Designing an antibody against Trichinella SUMO

How can an antibody grip a surface where charged side chains lie among small hydrophobic patches and exposed backbone? That is the problem posed by this site on the small ubiquitin-related modifier (SUMO) of Trichinella, where any polar group that gives up water needs a new partner. The structures and outcomes here all come from computation and remain predictions, unchecked by experiment.

Target: MDSYFGSVYSVSNVNAMANDAESEANNAQSDFIQLRVVSQDGKEVTFRVKMDMPLIKLMKAYSERTGIGLGSGFVFDGSRLDDTKTPKELNMEDNDMIDVYQQQHGG

Starting antibody Fv: VH: EVQLVESGGGLVQPGGSLRLSCAASGFTFSSHAMNWVRQAPGKGLEWVSWINKQGDLIYYADSVKGRFTISRDNAKNSLSLQMNSLRDEDTAVYYCARGTDNKNHKAMAVWGQGTTVTVSS VL: DIQMTQSPSSVSASVGDRVTITCRASQGIRKFVAWYQQKPGKAPKFLIYAAGTLQSGVPSRFSGSGSGTDFTLTISSLQPEDFATYYCLQDLPYPLTFGGGTKVEIK

Numbering is sequential along each chain. Antibody residues are marked heavy or light, and all others belong to the target. Each trial alters the best design so far, initially the starting antibody, and is judged against it.

Problem 1. If heavy W50T + heavy K106Y went into the binder, would the complex be more or less stable?

Solution. Much less stable, by prediction. Heavy W50 rests against G78 and heavy K106 forms a salt bridge with D99. The variant cannot be placed reliably, but threonine offers less surface and tyrosine no positive charge, so either mutation could be responsible.

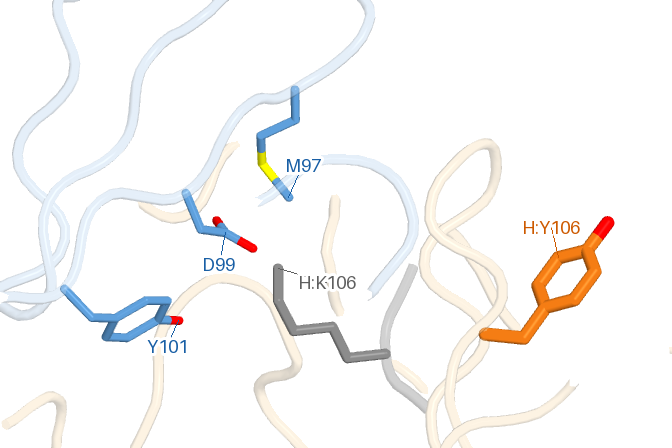
Heavy K106Y is overlaid on the earlier pose, with the old side chain gray, the new one orange and target M97, D99 and Y101 blue. Throughout, dashed lines are the polar contacts of just the one model drawn; a bond that most other predictions lack is treated as absent in the text.

Problem 2. What does heavy D56G + heavy Y59R do to binding?

Solution. It is predicted to weaken binding greatly. Beforehand, the backbone of heavy D56 hydrogen-bonds to R80, and heavy Y59 lies against Y101 and H105. No dependable pose emerges afterward. Glycine may loosen the loop, and arginine may be a poor substitute for the aromatic ring.

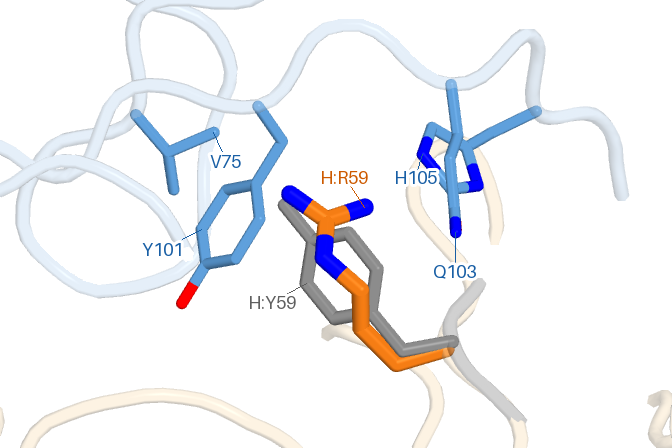
Heavy Y59R is overlaid on the earlier pose near target V75, Y101 and H105.

Problem 3. After heavy K53E + heavy L57I + light Y94E, how well does this antibody bind?

Solution. Far less well, the prediction suggests. Originally heavy K53 grazes S79, heavy L57 covers V75 and R80, and light Y94 meets Y101 through packing and a backbone hydrogen bond. The new arrangement is uncertain, though added negative charge plausibly suits this acid-rich site badly.

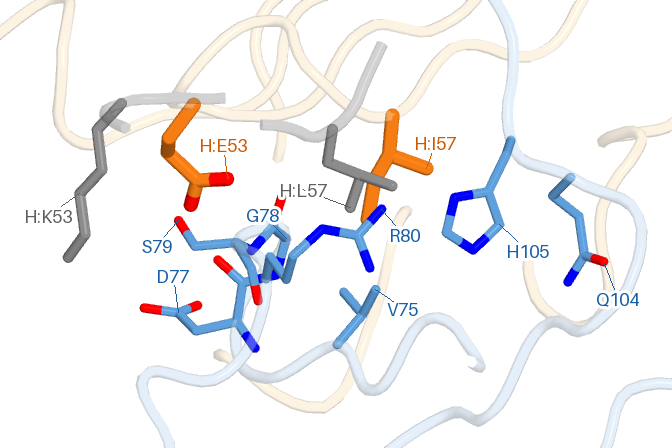
Heavy L57I and heavy K53E appear with target V75, D77, S79 and R80.

Problem 4. What does heavy N52S + heavy D56T + light R30I + light Y94F do to the strength of the complex?

Solution. It sharply weakens the modelled complex. The mutations affect residues that hydrogen-bond to the G78 backbone (heavy N52), R80 (heavy D56) and Y101 (light Y94), and remove the charge pairing light R30 with E44. Without a trustworthy new pose, the cause stays unresolved.

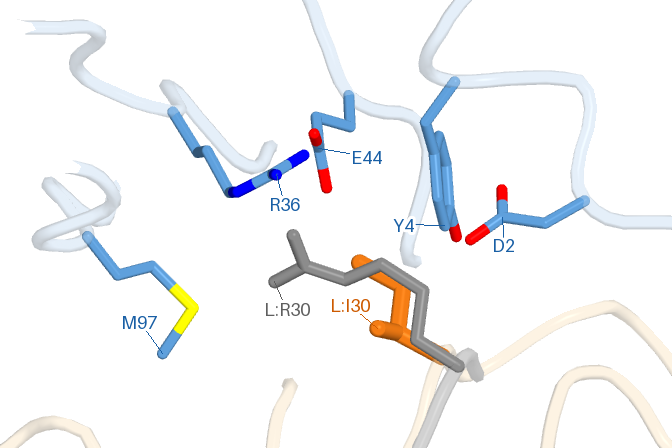
Light R30I is overlaid on the earlier pose near target R36 and E44.

Problem 5. With heavy D56Q + heavy L57T + heavy K103N + light G28L, would the complex be more or less stable?

Solution. It is computed to be far less stable, with no clear pose. Heavy K103, in CDR-H3, lies against F76 and bridges to E93 and D96, a charge pairing that neutral asparagine cannot supply. That loss is a plausible cause, but heavy D56 and L57 also change beside R80. Light G28 has no lasting contact to lose.

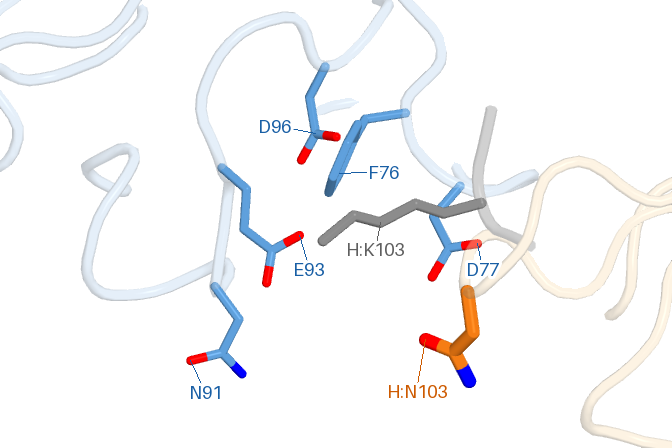
Heavy K103N is overlaid on the earlier pose among target F76, E93 and D96.

Problem 6. What does heavy Q54L + heavy D56E + heavy I58Y + heavy N104Y do to binding?

Solution. It weakens predicted binding. Heavy L54 loses the hydrogen bond to S79, heavy E56 only brushes R80 and Q103, and heavy Y104 gives up the bonds to D96 and the M97 backbone. Heavy Y58 finds Q104 and H105, but the antibody shifts and heavy K103 leaves F76 and D77. The new packing apparently cannot repay these losses.

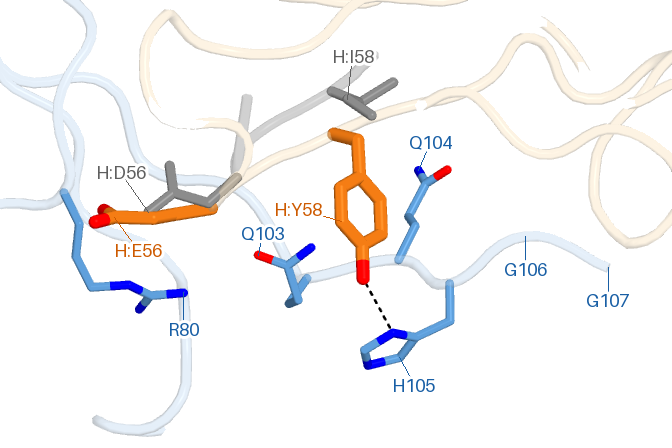
Heavy I58Y and heavy D56E appear with target R80, Q103, Q104 and H105.

Problem 7. After heavy W50Y + heavy L57F + light G28W + light R30M, how well does this antibody bind?

Solution. Probably about as well as before, by prediction, and the starting design stays. Heavy F57 keeps V75 and trades R80 for Y101, while heavy Y50 and light W28 merely skim G78 and G42. Light M30 settles on V38, dropping both an attraction to E44 and a likely repulsion from R36, changes that may cancel.

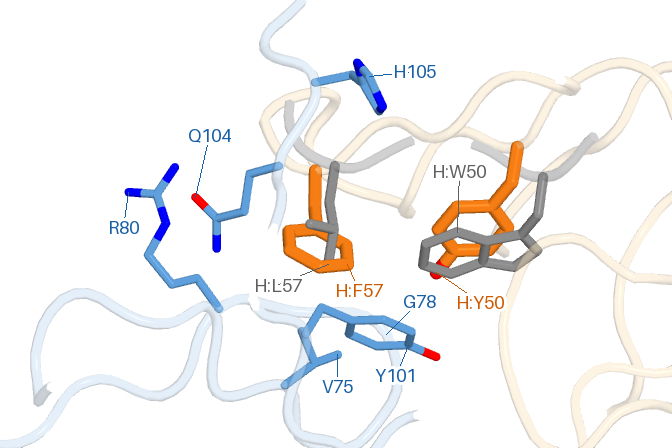
Heavy L57F and heavy W50Y appear with target V75, G78, R80 and Y101.

Problem 8. What does heavy Q54S + heavy K106W do to the strength of the complex?

Solution. It greatly lowers the expected strength and leaves the pose uncertain. Serine may be too short to reach S79 as heavy Q54 does, and tryptophan cannot replace the salt bridge to D99. Together with trial 1, this hints that heavy 106 needs its charge, although neither trial isolates it.

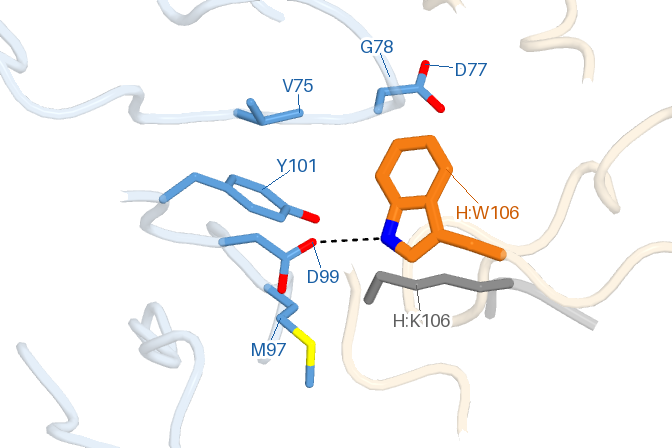
Heavy K106W appears with target M97, D99 and Y101.

Problem 9. If heavy W50M + heavy L57I + light Y94G went in, would the complex be more or less stable?

Solution. More stable in the prediction, making this the best design so far. Heavy M50 releases G78, light G94 keeps only a faint touch on Y101 and Q40, and heavy I57 still covers V75 and R80. The antibody shifts, and heavy K53 gains a salt bridge to D77, a hydrogen bond to its backbone and packing on G78, while heavy N104 loses its bond to D96. Removing bulky rings may permit this new seating.

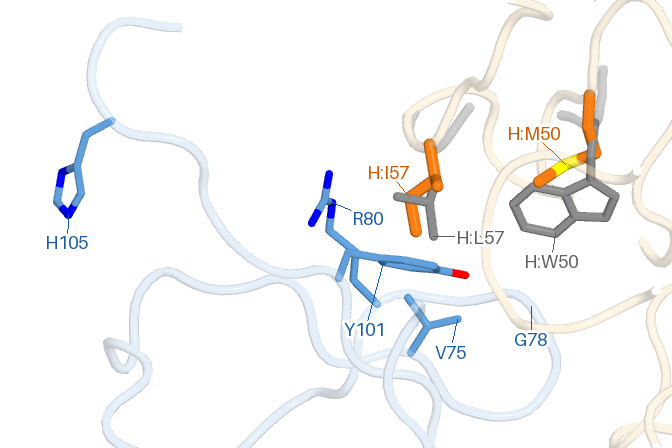
Heavy L57I and heavy W50M appear with target V75, G78 and R80.

Problem 10. What does heavy K53Y + heavy K103W + heavy N104D + light F32V do to binding?

Solution. It severely weakens computed binding, and no reliable pose results. The lysines that pair with D77, E93 and D96 disappear, an acid replaces heavy N104 at the M97 backbone, and light 32 loses the ring covering V38 and M97. Poorer charge matching is a likely contributor.

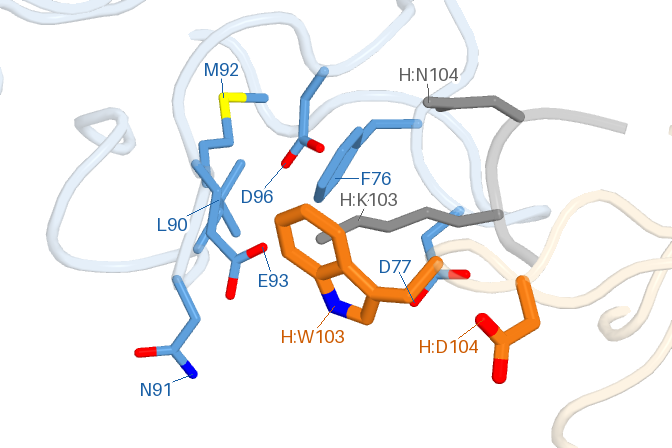
Heavy K103W and heavy N104D are overlaid on the earlier pose near target F76, D77, E93 and D96.

Problem 11. After heavy N52S + heavy Q54E + heavy K103R + heavy N104R, how well does this antibody bind?

Solution. It is expected to bind less well. Heavy R103 preserves the bridges to E93 and D96, heavy E54 bonds to S79, and heavy R104 pairs with D99. However, the hydrogen bonds from heavy N52 and N104 to the backbones of G78 and M97 vanish. These may matter more here than an extra salt bridge.

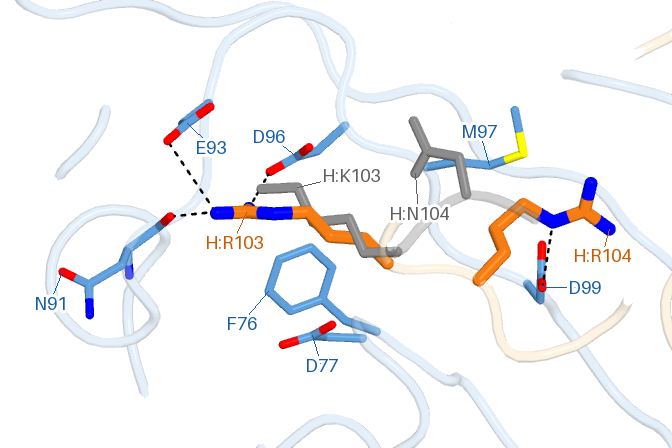
Heavy K103R and heavy N104R appear with target E93, D96, M97 and D99.

Problem 12. What does heavy N52S + heavy N104R + light P95N do to the strength of the complex?

Solution. It weakens the predicted complex. Heavy R104 now reaches D96 and the backbones of D94 and N95, and light N95 bonds to Q104. Again the bonds to G78 and M97 go, as do some contacts with R80. Suspicion falls on the heavy mutations shared with trial 11, without separating them.

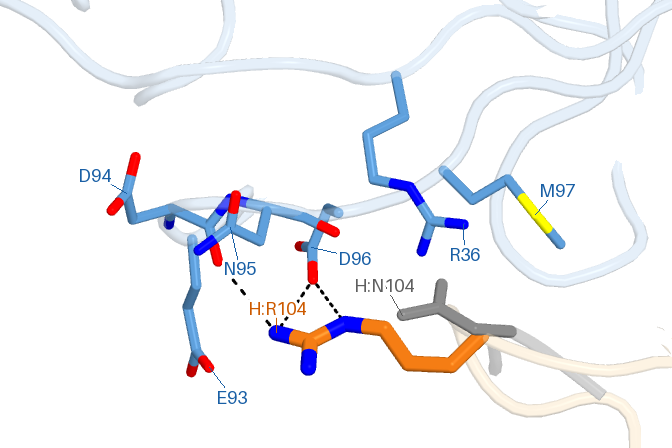
Heavy N104R appears with target D94, N95, D96 and M97.

Problem 13. With heavy K53R + heavy D56Y + light P93N, would the complex be more or less stable?

Solution. Much less stable as modelled, with its geometry in doubt. By now heavy D56 has a salt bridge to R80, and light P93 sits against V38, D99 and Y101. Tyrosine removes that charge and asparagine that rigid ring. Heavy R53 stays positive but may fit D77 differently.

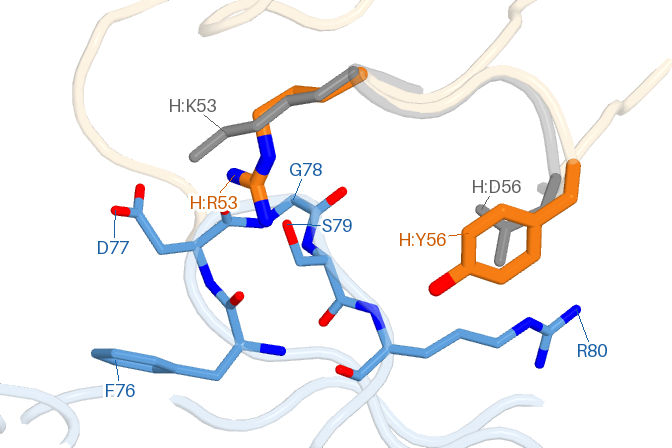
Heavy K53R and heavy D56Y are overlaid on the earlier pose near target D77, G78 and R80.

Problem 14. What does heavy A33V + heavy Q54E + heavy K106R + light R30Y do to binding?

Solution. It strengthens predicted binding, and these mutations are carried forward. Heavy E54 turns a glancing contact with S79 into packing and a hydrogen bond, heavy R106 keeps the bridge to D99, and heavy V33 just reaches G78. Light Y30 lets go of E44. Heavy K53 adds a backbone bond to G78, so a closer hold on that loop may explain the gain.

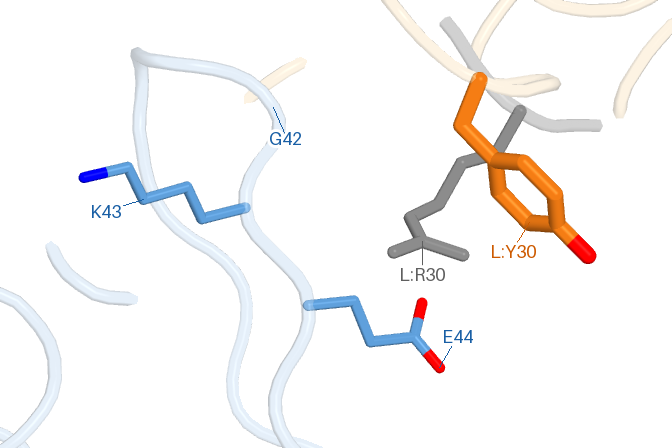
Light R30Y appears with target G42, K43 and E44.

Problem 15. After heavy I58T + light P95N, how well does this antibody bind?

Solution. Probably better, according to the prediction, so this becomes the best design so far. Heavy T58 brushes Q104 where isoleucine has no stable contact, and light N95 loses a faint touch on Q40. Elsewhere heavy I57 regains R80, while heavy N52 and Y59 lose hydrogen bonds to G78 and Q40. These contacts do not readily explain the improvement.

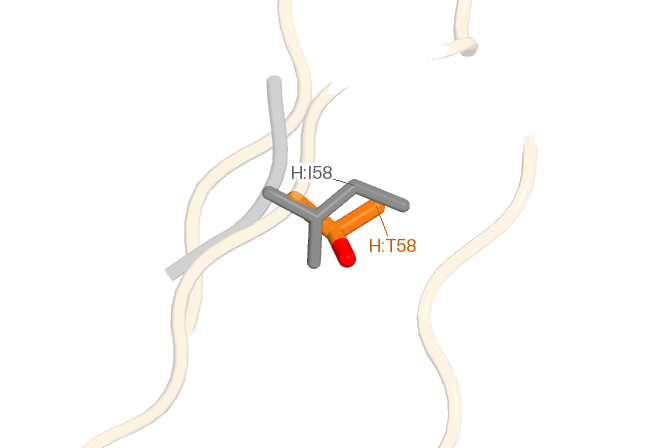
Heavy I58T is shown with the old binder overlaid on the new pose and no target residue near enough to draw.

Problem 16. What does heavy I57T + light G28Q + light F32E do to the strength of the complex?

Solution. Nothing notable is predicted, and the mutations are not kept. Heavy T57 retains V75 and Y101, loses G73 and hydrogen-bonds to R80. Light E32 exchanges packing on R36 and M97 for a salt bridge to R36, while light 28 remains out of steady contact. Polar gains seem to balance lost packing.

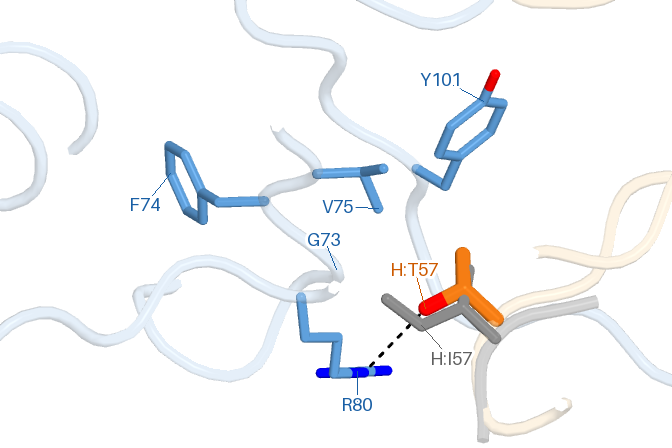
Heavy I57T appears with target G73, V75, R80 and Y101.

Problem 17. If heavy N52Y + heavy K103E + light F32Y went in, would the complex be more or less stable?

Solution. Far less stable, as computed. Heavy E103 loses the bridges to E93 and D96, which probably repel it. The antibody shifts, and heavy N104 loses its bonds to D96 and M97. Heavy Y52 lies on V75 and G78, and light Y32 bonds to E44, evidently without compensating.

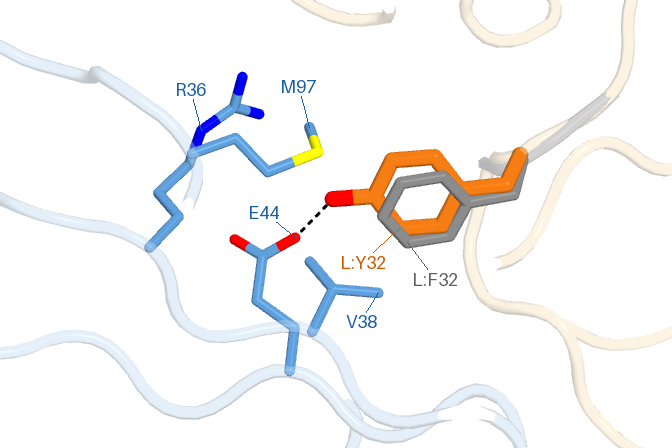
Light F32Y appears with target R36, V38, E44 and M97, the old binder overlaid on the new pose.

Problem 18. What does heavy E54R + heavy K103G + light Q27Y + light I29P do to binding?

Solution. It is expected to weaken binding greatly, and no credible pose is found. Glycine strips away the heavy 103 side chain serving F76, E93 and D96, while heavy R54 replaces the partner of S79 with a positive charge near R80. Light Q27 and I29 have little contact to lose, though proline could distort their loop.

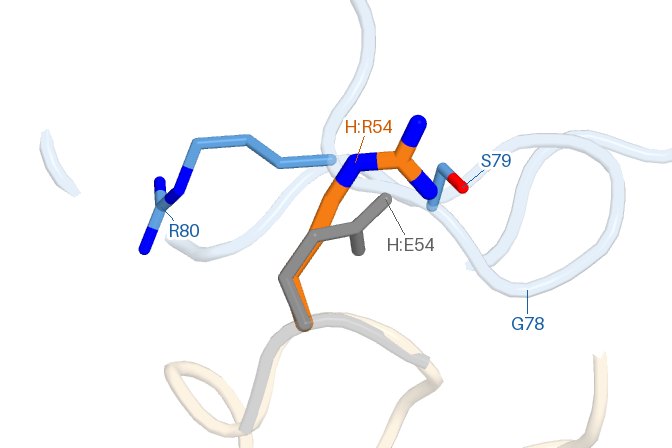
Heavy E54R is overlaid on the earlier pose near target G78, S79 and R80.

The best design overall comes from trial 15 and is predicted to bind far better than the start, with a confidently modelled interface. It carries A33V + W50M + Q54E + L57I + I58T + K106R in the heavy chain and R30Y + Y94G + P95N in the light chain.

Final design: VH: EVQLVESGGGLVQPGGSLRLSCAASGFTFSSHVMNWVRQAPGKGLEWVSMINKEGDITYYADSVKGRFTISRDNAKNSLSLQMNSLRDEDTAVYYCARGTDNKNHRAMAVWGQGTTVTVSS VL: DIQMTQSPSSVSASVGDRVTITCRASQGIYKFVAWYQQKPGKAPKFLIYAAGTLQSGVPSRFSGSGSGTDFTLTISSLQPEDFATYYCLQDLPGNLTFGGGTKVEIK

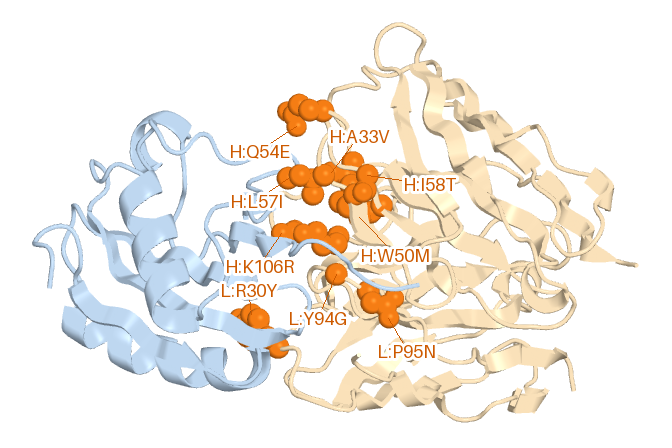
The whole final complex shows the target in pale blue and the binder in pale orange, with side chains that differ from the start as orange spheres.

What does this target want from a binder? The predictions favor positive side chains facing its acids: heavy K53 at D77, heavy K103 at E93 and D96, and lysine or arginine at heavy 106 for D99. They also favor asparagine at heavy 104 for D96 and the M97 backbone, a hydrogen-bond partner for S79 at heavy 54, and aspartate at heavy 56 for R80.

Packing comes from heavy I57 over V75 and Y101, aromatic heavy Y59 against Y101 and Q104, and light F32 and P93 around M97, with heavy framework residues Y60 and K65 also meeting Q104. Heavy 57 and light 32 appear to tolerate polar replacements that find partners, and large rings seem dispensable at heavy 50 and light 94.

Because the mutations come in groups, each preference is an inference. With that caution, the predictions argue against removing or reversing the positive charges at heavy 53, 103 and 106, and against crowding heavy 104 with a larger side chain.